Researcher: The target is a bAvd-like domain-containing protein from Bacteroidota: MAIYDNLPVFKETYDLLLQFIRLSNGLQRDFRYTIGERLRSVMMDLCIDIYRANADREKLTFIATAREKVVAIKIQIRVLHDTRQISTKQYAQLIDHIESISKQLASWNKYVKKQRTENELK

The starting nanobody is: QVQLVESGGGMVQPGGSLRLSCAASGFTFKYYAMAWVRRAPGKGPEWVSTISTFGGSTNYADSVKGRFTISRDNAKNTLYLQMNSLKPEDTALYYCARNSGYGGMRSLEGLDYWGQGTQVTVSS

Where do they meet?

Modeller: Mostly along target helices spanning P8 to D15 and D96 to Y111, plus the loop at D5 to L7. Numbering is sequential along each chain, with no antibody scheme. In the binder's CDR1, K30 forms a salt bridge with target D96, and Y31 and Y32 lie against target K103. CDR2 meets target E12, while CDR3 reaches target N6, P8, V9, W108 and Y111. All structures and binding outcomes here are computed predictions, not measurements.

Researcher: What does F to V at position 54, in CDR2, do?

Modeller: It is predicted to weaken binding. The phenylalanine rests against target E12, D96 and H97, and valine is probably too short to span them, though the variant cannot be placed reliably.

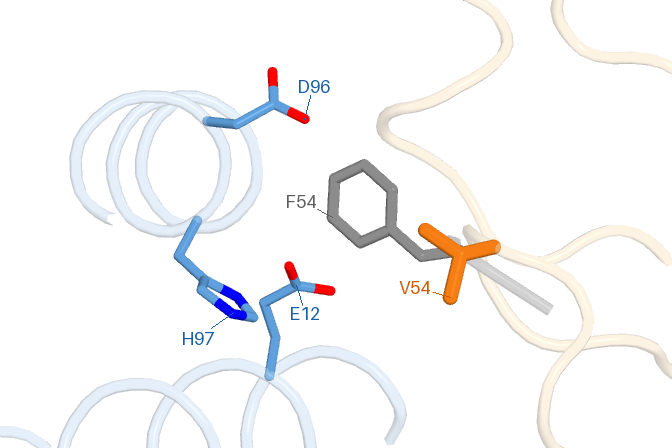
F to V at position 54, with the old side chain gray, the new one orange, and target E12, D96 and H97 blue. Only one of the repeated predictions is pictured each time, with dashes for its possible hydrogen bonds; the description keeps to bonds found in a majority of the models.

Researcher: And G to N at position 103, in CDR3?

Modeller: That ranks worse than the start. The glycine grazes target A2, N6, L7 and P8. With no dependable pose for the variant, I can only infer that a side chain crowds this spot or disturbs the loop.

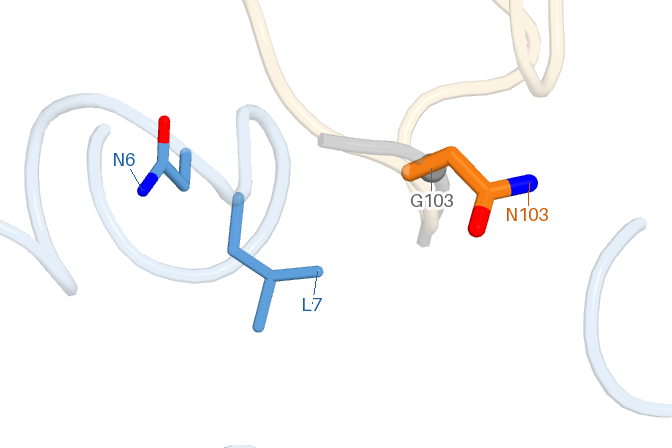
G to N at position 103, beside target N6 and L7.

Researcher: What about T to L at position 53, in CDR2?

Modeller: Computed binding goes down sharply. The threonine sits against target E12 and hydrogen bonds to it. The new arrangement is uncertain, but a bulkier side chain without a hydroxyl plausibly suits that carboxylate poorly.

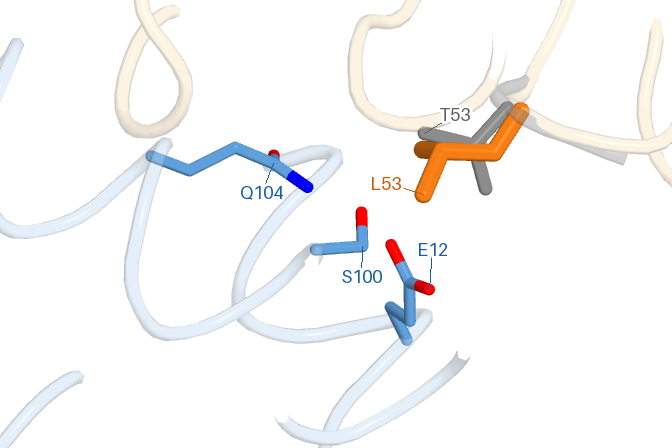
T to L at position 53, laid onto the earlier design's pose, with target E12, S100 and Q104.

Researcher: How does G to S at position 55 fare?

Modeller: It scores above the start and becomes the current lead. Glycine has no lasting contact, whereas serine brushes target K11 and D15, and binder F54 gains contact with target S100. A small polar group may suit this charged patch.

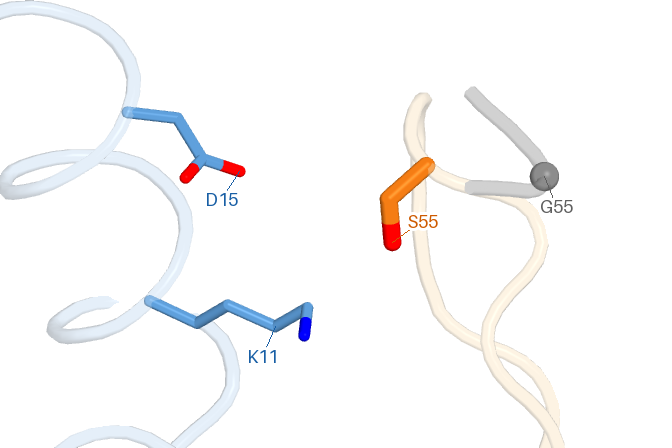
G to S at position 55, near target K11 and D15.

Researcher: On that lead, what does Y to Q at position 32, in CDR1, do?

Modeller: It ranks far worse. The tyrosine lies against target K103 and Q104 and hydrogen bonds to target S107. Glutamine probably cannot replace both the ring's surface and the hydroxyl's reach, although its placement is unresolved.

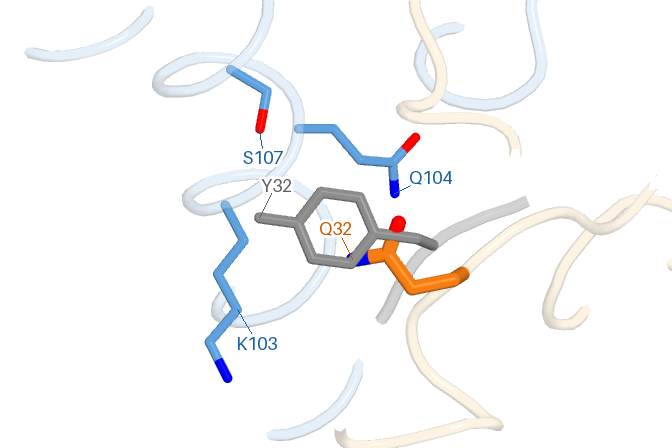
Y to Q at position 32, with target K103, Q104 and S107.

Researcher: And D to K at position 112, in CDR3?

Modeller: It scores about level, so the current lead stays. Aspartate only skims target S107, and lysine finds no steady partner, while binder Y102 gains contact with that serine. Charge seems to matter little here.

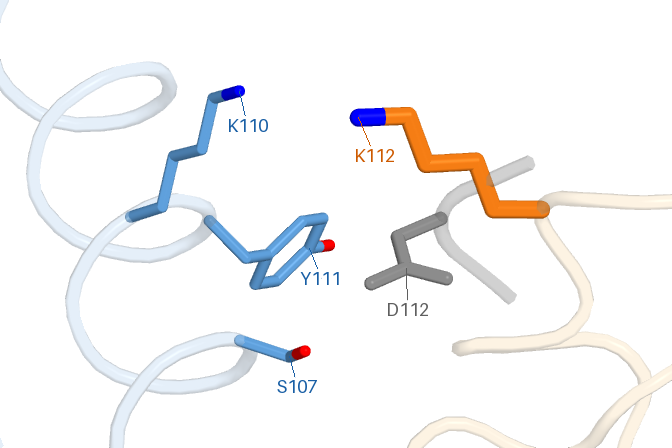
D to K at position 112, with target S107, K110 and Y111.

Researcher: What comes of N to V at position 99, also in CDR3?

Modeller: Computed binding is about unchanged, and the swap is not kept. Valine touches target P8 more lightly than asparagine does. Binder S100 gains a backbone hydrogen bond with target W108, but binder M105 loses its backbone bond with target N6 and its packing against P8. These changes may cancel.

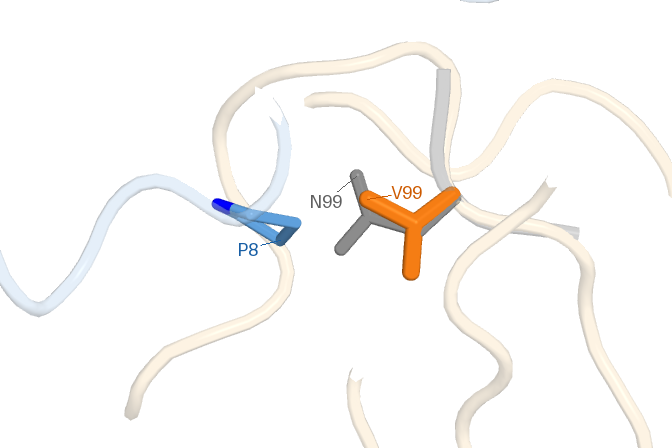
N to V at position 99, beside target P8.

Researcher: The next step pairs S to V at position 55 with Y to F at position 113. How does it rank?

Modeller: Worse than the current lead. Beforehand, the serine lightly touches target K11 and D15, and the CDR3 tyrosine grazes target K110. Both swaps remove a hydroxyl, but the variant has no trustworthy pose, and neither can be blamed alone.

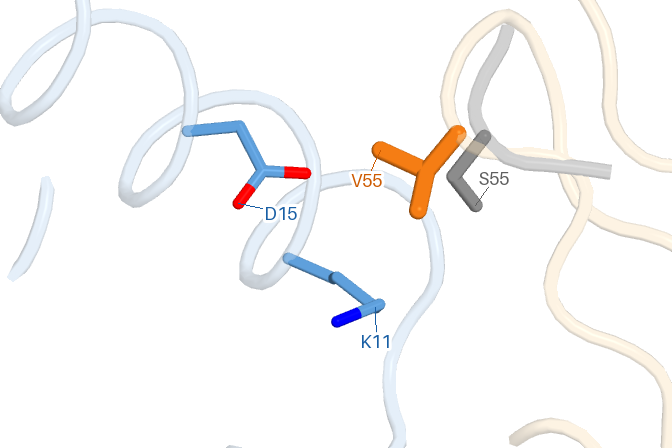
S to V at position 55, near target K11 and D15.

Researcher: What about G to P at position 104, in CDR3?

Modeller: It is predicted to strengthen binding and is carried forward. Glycine skims target N6, L7 and P8, and proline only N6, while binder Y102 gains packing against target S107. Proline's own contacts do not explain the gain; it may stiffen the loop in a useful shape.

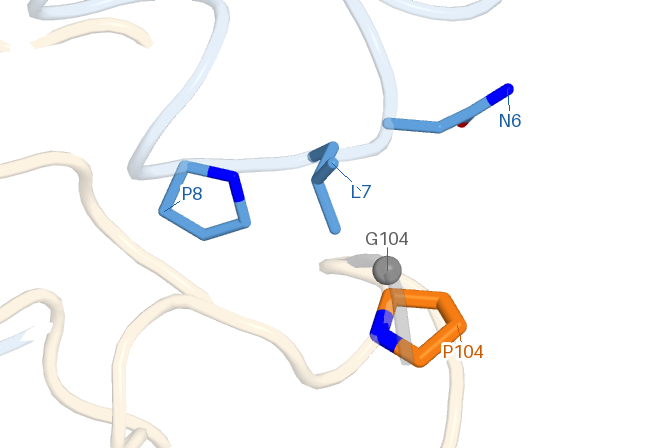
G to P at position 104, with target N6, L7 and P8.

Researcher: And next door, G to I at position 103?

Modeller: That scores far below the current lead. Glycine's light contacts are with target N6, L7 and P8, and the isoleucine variant cannot be positioned with confidence. Since asparagine also ranks worse, this position probably needs glycine's small size or backbone freedom.

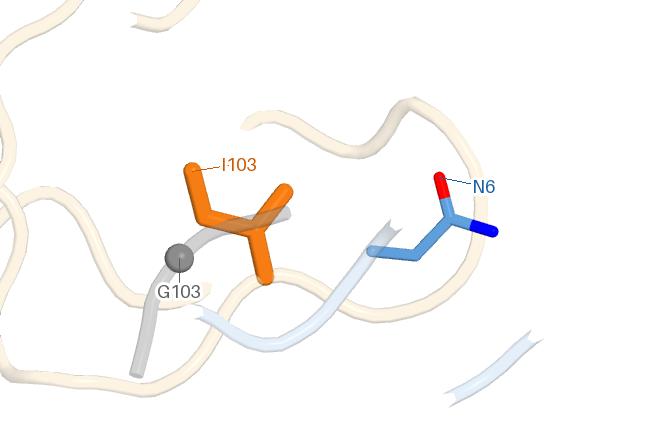
G to I at position 103, beside target N6.

Researcher: How about S to A at position 100 of the binder's CDR3?

Modeller: Computed binding goes up, making this the current lead. Serine grazes target Q104, alanine grazes both Q104 and S107, and binder S57 now rests against target K11. The hydroxyl appears dispensable, though such light contacts leave the cause unclear.

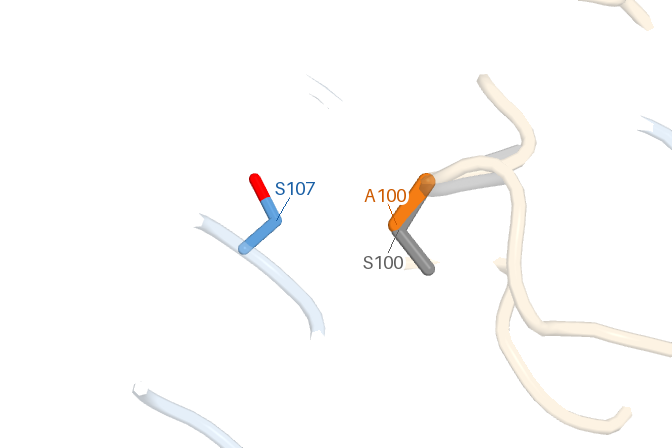
S to A at position 100, near target S107.

Researcher: What happens with S to T at position 52 together with E to D at position 109?

Modeller: The pair ranks better, and both are kept. In CDR2, serine only brushes target K11, whereas threonine sits against target P8 and hydrogen bonds to target E12. The backbones of binder T53, F54 and S55 also gain bonds to E12, while T53 loses its side-chain bond. Position 109, in CDR3, has no steady contact either way. That points toward position 52, but the step does not isolate it.

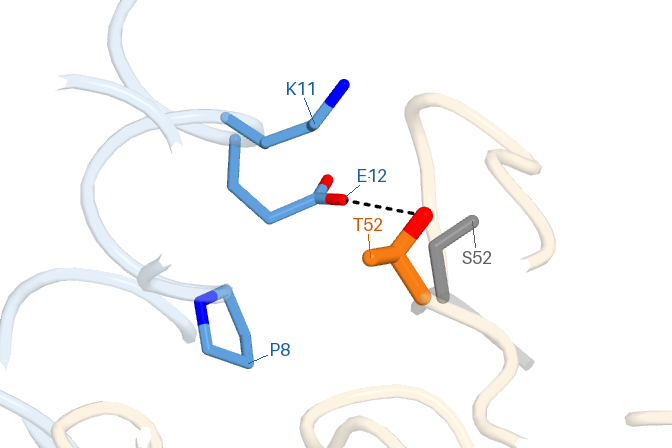
S to T at position 52, with target P8, K11 and E12.

Researcher: And G to S at position 101, in CDR3?

Modeller: It is predicted to weaken binding greatly. Serine keeps glycine's backbone bond with target V9 and adds packing and a hydrogen bond to target Q104, with other gains elsewhere. However, binder Y31 loses its packing against target D96 and E99 and its backbone bond to target S100. Making room for serine may shift the binder at CDR1's expense.

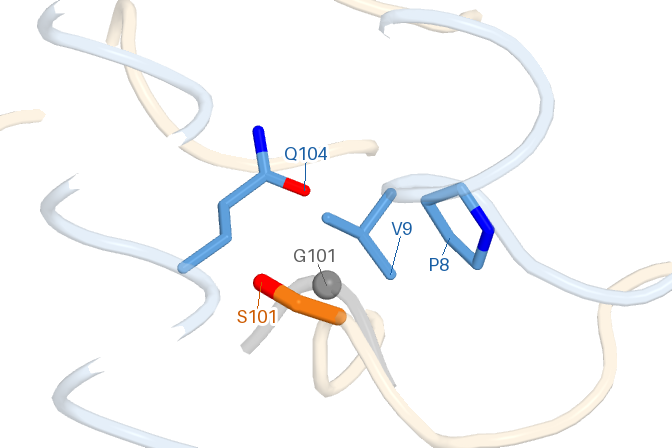
G to S at position 101, with target P8, V9 and Q104.

Researcher: What does T to V at position 52 do?

Modeller: It ranks about the same, so threonine stays. Valine retains contact with target P8 and adds K11, but cannot hydrogen bond to target E12. Binder T53 and F54 lose their backbone bonds to E12, and binder Y31 its bond to target D96, while binder S55 gains one to target D15. The shared branched shape may matter more than the hydroxyl.

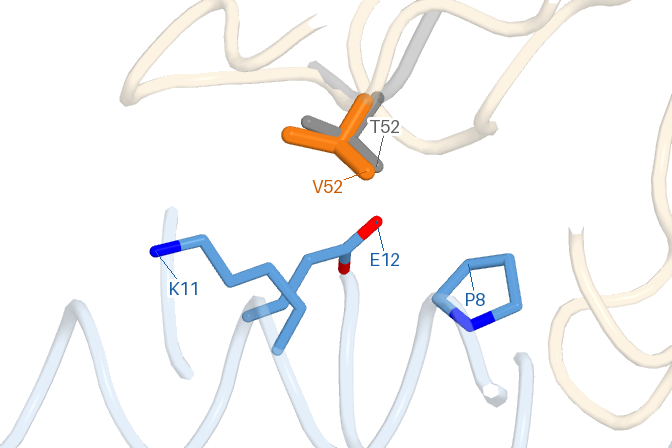
T to V at position 52, with target P8, K11 and E12.

Researcher: How does N to A at position 99 fare?

Modeller: Computed binding goes down steeply. Alanine loses asparagine's contact with target P8. Binder T52 also loses its hold on target P8 and E12, and binder F54 its packing against E12. As valine is tolerated in an earlier lead, the position probably needs some bulk more than an amide.

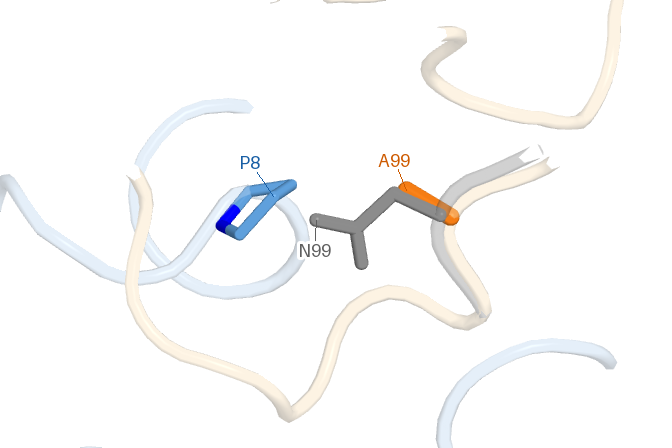
N to A at position 99, beside target P8.

Researcher: And A to E at position 100?

Modeller: It scores below the current lead. Alanine just touches target Q104, while glutamate lies against target S107 and hydrogen bonds to it. Yet binder T52 and S55 each lose a hydrogen bond to target E12, and binder F54 its packing there. The longer, charged side chain may displace CDR2.

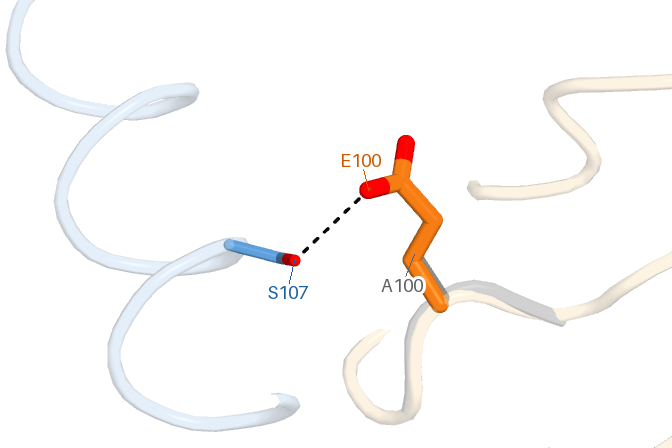
A to E at position 100, near target S107.

Researcher: Which design ranks best overall?

Modeller: The one combining S to T at position 52, G to S at position 55, S to A at position 100, G to P at position 104 and E to D at position 109. It ranks far better than the start, and its interface is predicted with confidence: QVQLVESGGGMVQPGGSLRLSCAASGFTFKYYAMAWVRRAPGKGPEWVSTITTFSGSTNYADSVKGRFTISRDNAKNTLYLQMNSLKPEDTALYYCARNAGYGPMRSLDGLDYWGQGTQVTVSS

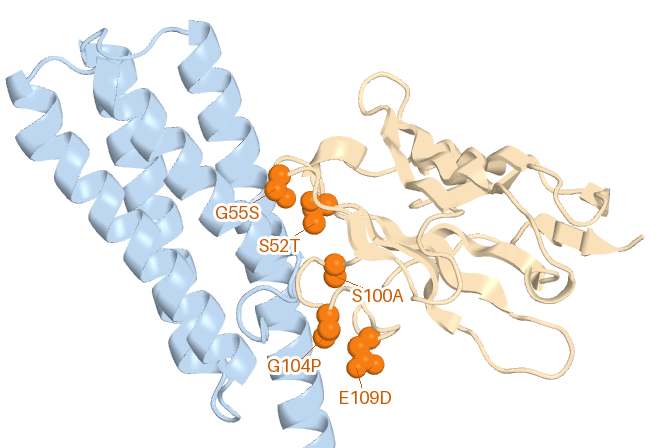
The whole final complex, with the target pale blue, the binder pale orange and side chains that differ from the start as orange spheres.

Researcher: So what does this target want from a binder?

Modeller: The predictions favor a CDR2 that surrounds target E12 with hydrogen bonds, with a small branched residue at binder position 52, threonine at 53, phenylalanine at 54 and serine at 55. In CDR1 they favor tyrosine at 32. Binder K30 and Y31 engage the helix around target D96, binder Y102 meets target W108 and Y111, and binder M105 meets target N6 and P8, though no swap tests those four.

In CDR3 they favor moderate bulk at 99, alanine at 100, glycine at 101 and 103, and proline at 104. They argue against shrinking 54 or 99, leucine at 53, glutamine at 32, glutamate at 100 and side chains at 101 or 103. A new local hydrogen bond can accompany weaker predicted binding when another loop loses its grip.